A helical surface that mixes acidic side chains, nonpolar groups and glycines poses a problem of fit: a binder must cover the greasy parts without stranding charges away from water. Such a site on an HPt domain-containing protein was the target for a 119-residue nanobody. All structures and outcomes here were computed, so the verdicts reflect predicted interfaces and not measured affinities.

Target sequence: MSDGEAFDLPENASEYVDVETFEQILEMDDGDPEREFSRGLVIGFFEQAESTFDEMDGSIHKKDLAQLSSLGHFLKGSSATLGLFRVRDTCEKIQHLGALKDESGNLDIKEEEALRKITKLLPKMKQDYKAAEDWLKVFFEVEDEENDEPDDPKPLRAEPKAT

Starting nanobody: EVQLLESGGGEVQPGGSLRLSCAASGFAVSKNLMSWYRQAPGKQREWVSHINTKGIALYAESVKGRFTISRDNAKNTLYLQMSSLRAEDTAVYYCARLIWTSSGYELVWGQGTLVTVKP

A model of the two together, with the target as the first chain:
């Protein structure tokens, strides 16, 4: 069963979100054409996820694998709720590695190997998160509020910014 | 400990105004998605407004133009300024903090404050 076009999702939605899961979140707007509830929920997730990434960076620095496992478990659940399956899957690996298990959760590994693997996974997860975040911002029409430039759709002659 | 304490409810005439306050402790309102909800007698609790960490406010259609959410970061307090009140605004109003958990998200509620708009 293809989507019945209940929601006009941007192109390539399934590359960024589990569409069925994400559409369940959109149903919480209960017909609000502005989607203010789901938009607020997703913006709140961005803030929490970024805070969690900062905590993971700090925990790597302190070699605190137990905290990394806890943070992975936390972000796995929150990302799964929105359908961010790539972030969810990497969080699960981090949860296992922080508990001194391999990425599948099956075999024991040593502390140094676990930390090394988590250190490699975190930048990849941030890339996957950013891609999903960008896609979500297009859907919700979220603009960068700290940008000093006016919201200019190019009616003015703006100078090229790339050098 | 995380605590949310609403105040400012009371009785008001139609067309009147009230300002609700929510004093928070145990976390910074400025670093959280903060919300107002309300529950009229015999009805389900419904969302009224959000304010995010950047101070951007969102409102339910039924209150747009009449209610304003804001915060005072120095007092760690969330506000709801209500104006042009109507009988259908009668409800217990709840301050809420949205938190993300390992099982999704949940709302942490205050005790509520009653607003009654007399007919």

Residues are numbered sequentially along each chain, not by an antibody scheme. Each mutant was made from, and compared with, the best design so far, called the template.

The substitution L58F, in CDR2, was predicted to stabilize the complex greatly. Leucine had only grazed the target's Glu36 and Gly40, whereas phenylalanine lay against both and also against Arg39 and Ile43. Glycine leaves a hollow on a helix, which the flat ring probably filled well. As the nanobody shifted, its Tyr59 backbone gained a hydrogen bond to target Glu36, while its Trp100 lost target Thr81 and Leu82 and its Tyr105 lost target Met28. This mutant became the template.

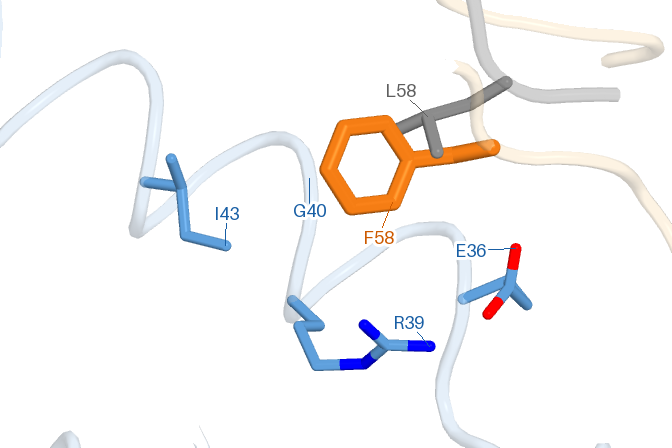
L58F is shown with the old side chain gray, the new one orange, and target Glu36, Arg39, Gly40 and Ile43 blue. Here and below, any dashes link polar atoms that lie close in one sampled model; a bond that most other predictions lack is treated as absent in the text.

With Y105I, in CDR3, predicted affinity fell sharply. Tyrosine had spanned target Leu41 and Thr81, but isoleucine reached only Leu41, and in the shifted pose the binder's Trp100 lost target Phe74. A short, branched side chain apparently could not replace the ring.

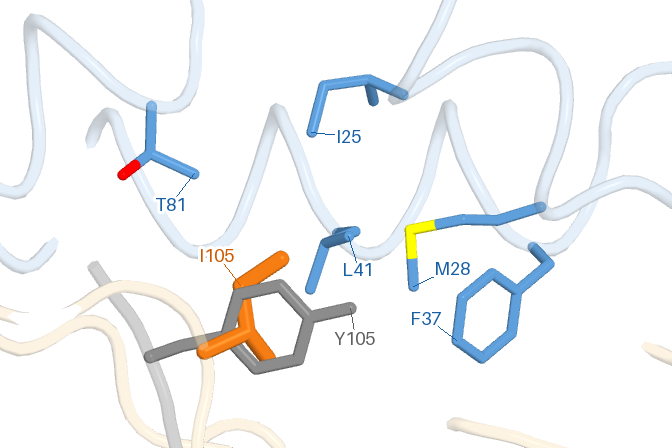
Y105I is shown with target Ile25, Met28, Phe37, Leu41 and Thr81.

The Y105L mutant scored far below the template. Leucine likewise kept target Leu41 and gave up Thr81, while the binder's Trp100 exchanged target Phe74 for Thr81. The agreement between differently branched side chains suggested that hydrophobicity alone was insufficient, and Tyr105 stayed.

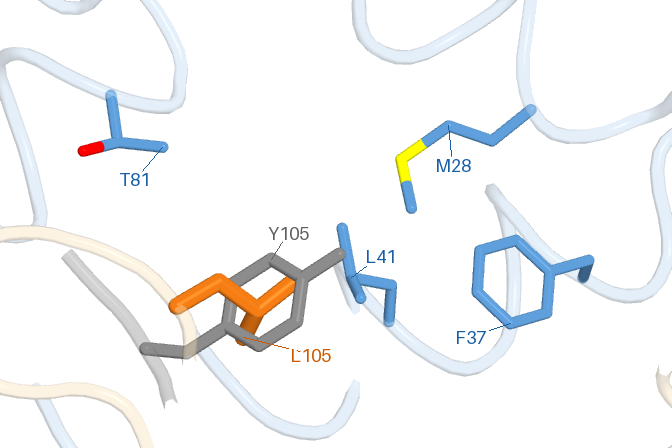
Y105L is shown with target Met28, Phe37, Leu41 and Thr81.

I56E, in CDR2, left predicted affinity about where it was. Isoleucine had brushed target Leu156, and glutamate brushed Ile43, while the binder's Trp100 picked up target Thr81. The position seemed peripheral enough for a charge to remain solvated. The substitution was not kept.

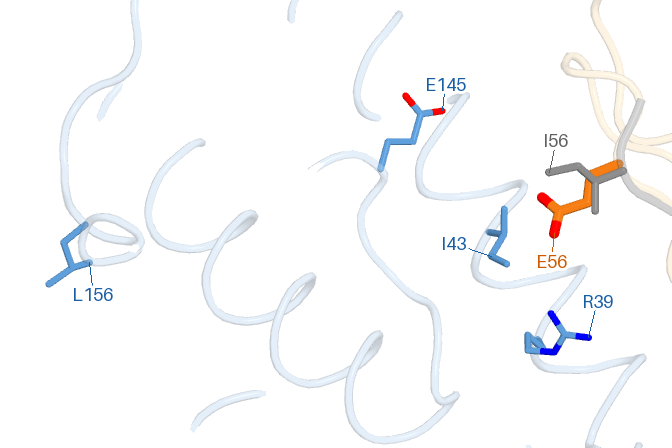
I56E is shown with target Arg39, Ile43, Glu145 and Leu156.

L33Q, in CDR1, raised predicted affinity. Leucine had made only glancing contact with target Gly40. Glutamine rested against target Gly44 and formed hydrogen bonds to its backbone and to Glu47, although the accompanying shift drew the binder's His50 off target Phe37 and Gly40. A flexible polar side chain plausibly suited this stretch of accessible backbone, and Gln33 was carried forward.

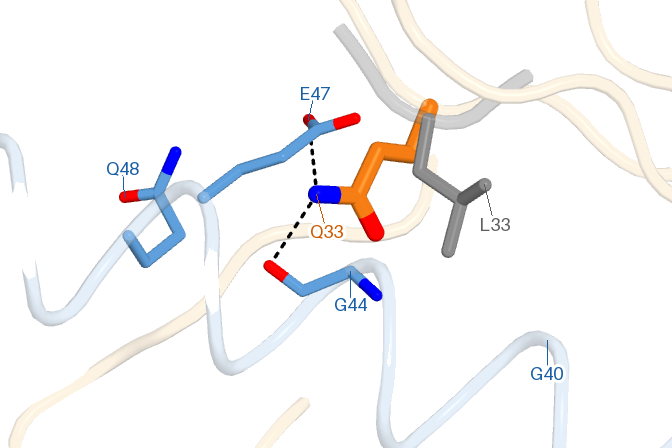
L33Q is shown with target Gly40, Gly44, Glu47 and Gln48.

Together, G55Y in CDR2 and T101R in CDR3 were predicted to destabilize the complex. Position 55 had no lasting contact with the target before or after, and arginine, like threonine, merely skimmed target Phe74, Gly77 and Ser78. The pose shifted, but the contacts did not explain the loss or assign it to either substitution.

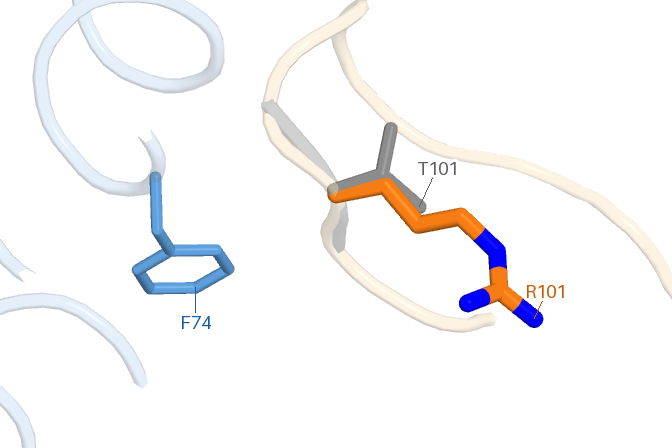
T101R is shown with target Phe74.

The CDR2 mutant A57T scored about level with the template. Alanine's marginal contact with target Glu36 lapsed as the pose shifted, and threonine found no steady partner. The side chain appeared to matter little, and the template was unchanged.

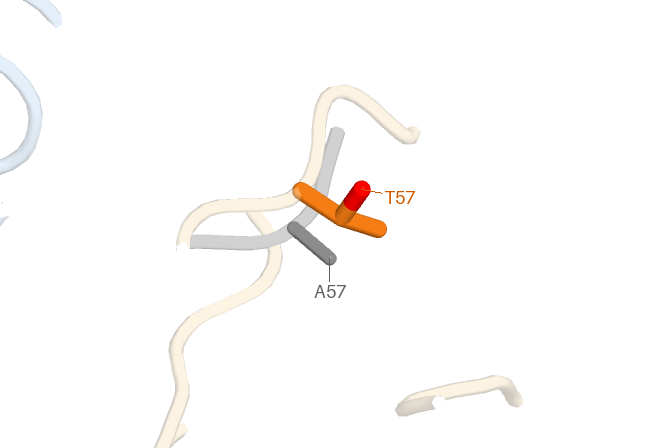
A57T is shown with no target residue near enough to be drawn.

When W100Y and S103Y were combined in CDR3, predicted affinity fell steeply. Trp100 had nestled among target Leu41, Gly44, Phe45, Gln48, Phe74 and Ser78. The mutant adopted a different pose, with Tyr100 scarcely reaching target Asp29 and Asp32. Position 103, formerly at the fringe of target Gly77 and Thr81, now pressed on Pro155 and Leu156. Loss of the large indole was a plausible cause, but the added bulk at 103 could also have contributed.

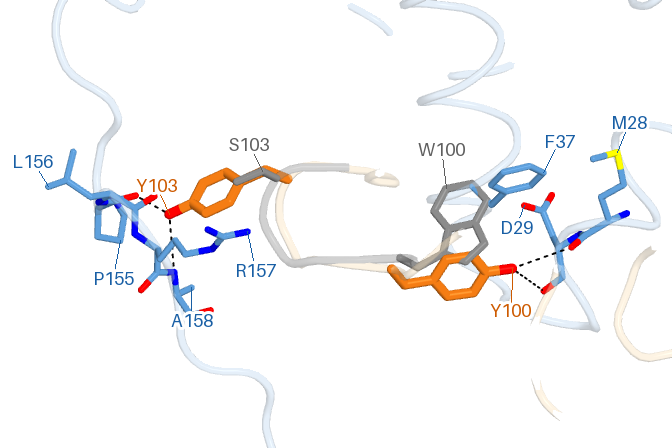
W100Y and S103Y are shown near target Met28, Asp29, Phe37, Pro155 and Leu156, with the old binder laid onto the new pose.

Q33H scored far below the template. No reliable bound arrangement emerged, so nothing could be said of what replaced glutamine's hydrogen bonds to target Gly44 and Glu47. Histidine is also polar, but its rigid ring may have fitted poorly so close to the helix.

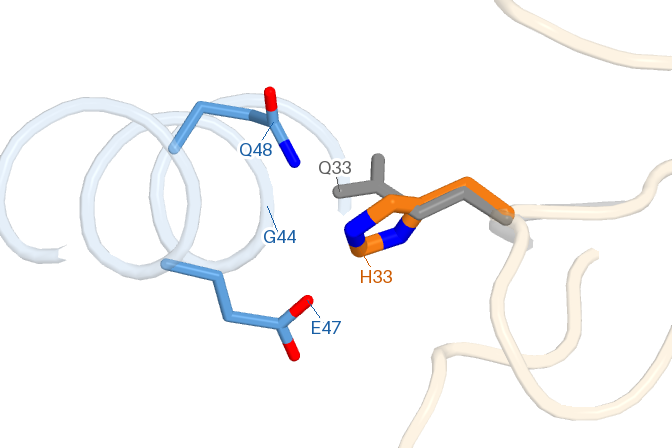
Q33H is laid onto the earlier design's pose beside target Gly44, Glu47 and Gln48.

Y105F made no appreciable difference to predicted affinity. In this template tyrosine leaned only on target Leu41, and after a shift phenylalanine contacted Met28, Leu41 and Thr81. Read alongside the isoleucine and leucine mutants, this implied that the ring mattered and the hydroxyl was dispensable. Tyrosine was retained.

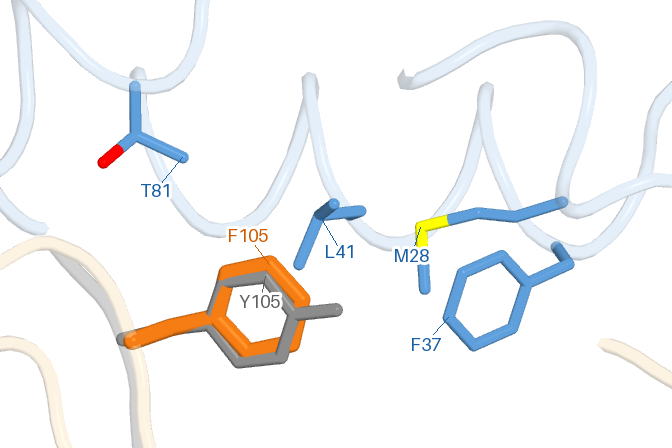
Y105F is shown with target Met28, Phe37, Leu41 and Thr81.

The pair I56S and F58K was predicted to destabilize the complex severely. The mutant could not be placed on the target with confidence. In the template, Ile56 had no steady contact, whereas Phe58 covered target Glu36, Arg39, Gly40 and Ile43. Trading that ring for a positive charge near Arg39 was the likelier cause, although the substitutions were not separated.

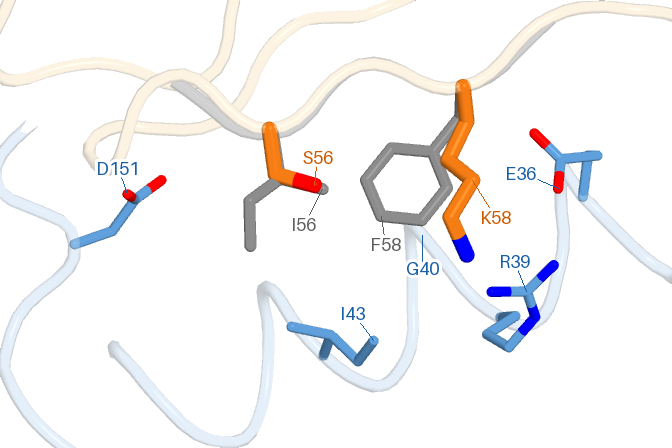
F58K and I56S are laid onto the earlier design's pose beside target Glu36, Arg39, Gly40, Ile43 and Asp151.

With Q33E and A57T together, predicted affinity rose, and both entered the template. Glu33 lacked glutamine's hydrogen bonds and only lightly touched target Gly40 and Gly44, while Thr57, like alanine, just reached target Glu36. Because A57T alone had been neutral, the gain probably involved Glu33, by itself or in concert with Thr57. The pose shifted, but the contacts did not explain why an acid was favored near target Glu47.

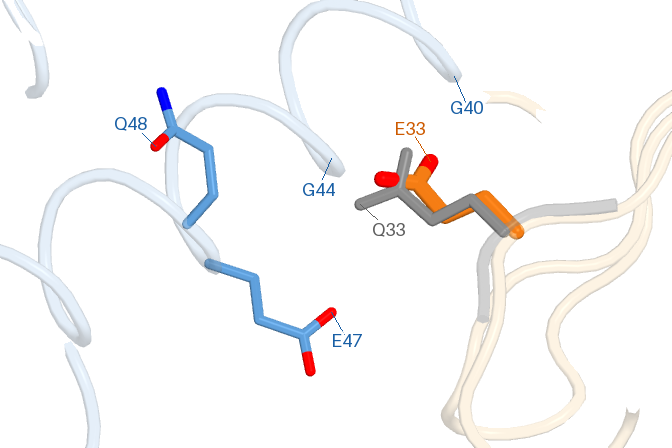
Q33E is shown with target Gly40, Gly44, Glu47 and Gln48.

F58W scored below this template. Tryptophan preserved the contacts with target Glu36, Gly40 and Ile43 but lost Arg39. Aromatic character was evidently not the whole requirement, and the larger fused ring may have matched the shallow hollow less closely.

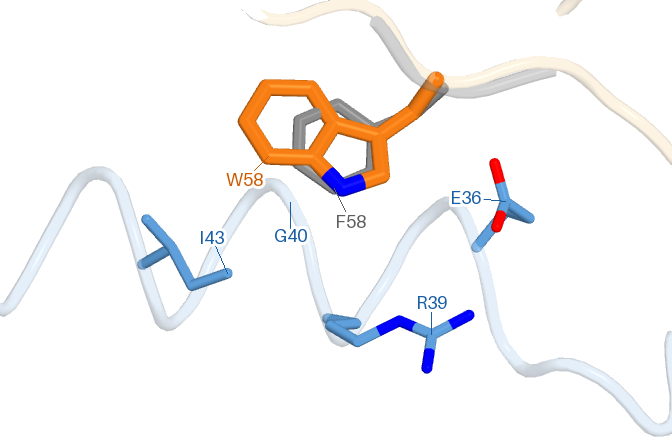
F58W is shown with target Glu36, Arg39, Gly40 and Ile43.

F58L, which restored the starting residue, lowered predicted affinity greatly. The pose shifted, and leucine held only target Glu36, releasing Arg39, Gly40 and Ile43. The preference for phenylalanine thus persisted after the substitutions at binder positions 33 and 57.

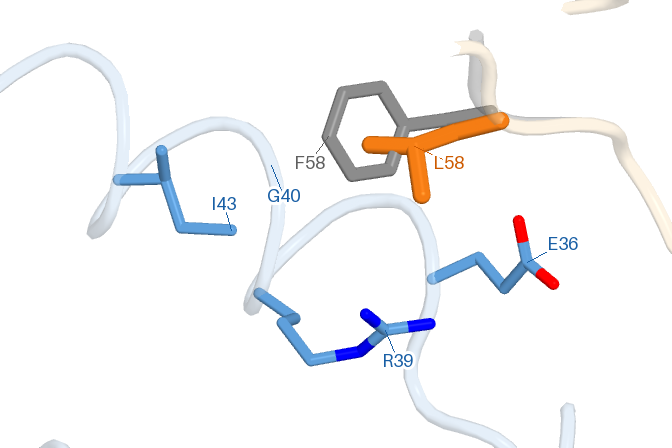
F58L is shown with target Glu36, Arg39, Gly40 and Ile43.

Y59F, in CDR2, was predicted neither to stabilize nor to destabilize the complex noticeably. Despite a shift in pose, the hydrogen bond to target Glu36 survived. It came from the binder's backbone, which presumably made the side-chain hydroxyl unnecessary. The template kept Tyr59.

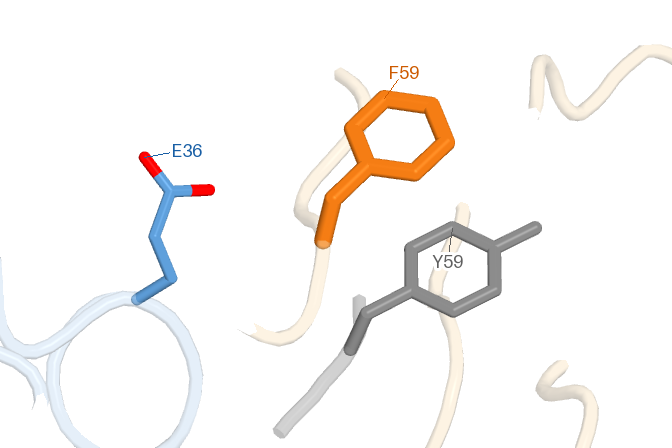
Y59F is shown with target Glu36.

W100R brought a large fall in predicted affinity. The indole's contacts, from target Leu41 and Phe45 across to Phe74 and Ser78, disappeared, and in a different pose arginine formed a salt bridge with target Asp32. A charged group is costly to bury in a largely nonpolar pocket, and the ion pair elsewhere apparently did not compensate.

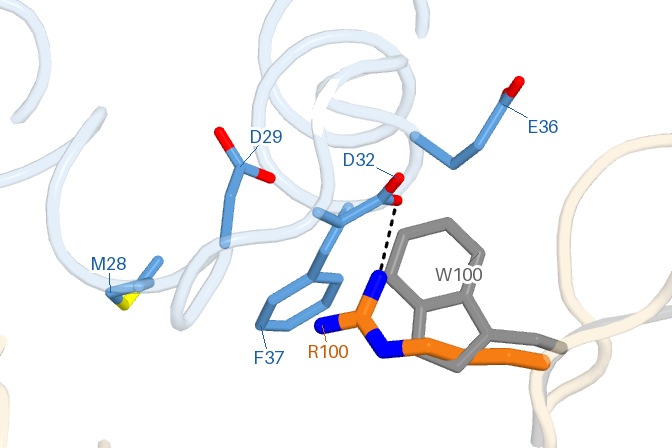
W100R is shown near target Met28, Asp29, Asp32, Glu36 and Phe37, with the old binder laid onto the new pose.

The mutant carrying F58R and Y105W scored far below the template. It docked differently, with Arg58 leaving the patch around target Gly40 to pair with Asp30. Where Tyr105 had met target Leu41 and Thr81, Trp105 also lay against Gly44, Ser78 and Leu82 and formed hydrogen bonds to Gln48 and the Leu41 backbone, taking over part of the site used by the binder's Trp100. Extensive contacts at one residue thus did not ensure a favorable interface overall, and neither substitution could be blamed alone.

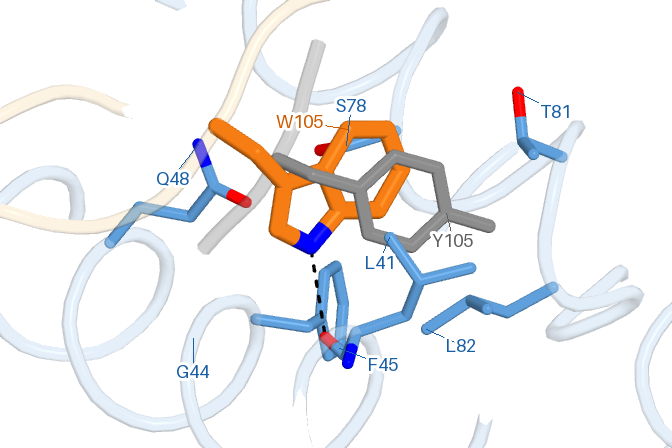
Y105W is shown near target Leu41, Gly44, Phe45, Gln48, Ser78, Thr81 and Leu82, with the old binder laid onto the new pose.

After S102A, in CDR3, predicted affinity was essentially unchanged. Alanine sat against target His73 just as serine had, suggesting that this contact did not need the hydroxyl. The substitution was not adopted.

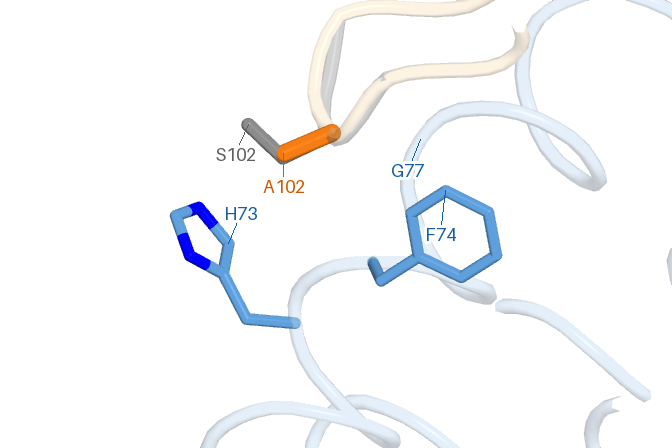
S102A is shown with target His73, Phe74 and Gly77.

The best design overall was the template produced by Q33E and A57T. It differed from the start by L33E, A57T and L58F, scored far above it, and had a confidently predicted interface.

Final nanobody: EVQLLESGGGEVQPGGSLRLSCAASGFAVSKNEMSWYRQAPGKQREWVSHINTKGITFYAESVKGRFTISRDNAKNTLYLQMSSLRAEDTAVYYCARLIWTSSGYELVWGQGTLVTVKP

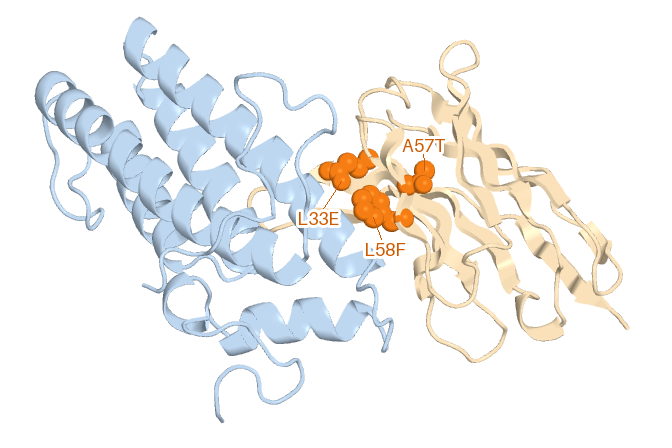
The final complex is shown with the target pale blue, the binder pale orange and the side chains that differ from the start as orange spheres.

For this target, the predictions favored an interface carried by aromatic side chains of the appropriate size. These were phenylalanine at binder position 58 over target Gly40, tryptophan at 100 among target Leu41, Phe45 and Phe74, and tyrosine or phenylalanine at 105 against target Leu41. At binder position 33 they favored a flexible polar side chain, either glutamine or, ranking higher in the company of Thr57, glutamate. Around these, the binder's Trp47 rested on target Glu36 and Phe37, its Lys64 and the backbone of its Tyr59 engaged target Glu36, and its Thr53 formed a hydrogen bond to target Glu47.

Binder positions 56, 57, 59 and 102 tolerated the single substitutions tried. The predictions disfavored leucine or tryptophan at 58, branched aliphatic residues at 105, histidine at 33 and arginine at 100, as well as the double mutants that placed a positive charge at 58. Although the site was rich in acids, giving up a fitted ring for a basic side chain always went with a large fall in predicted affinity.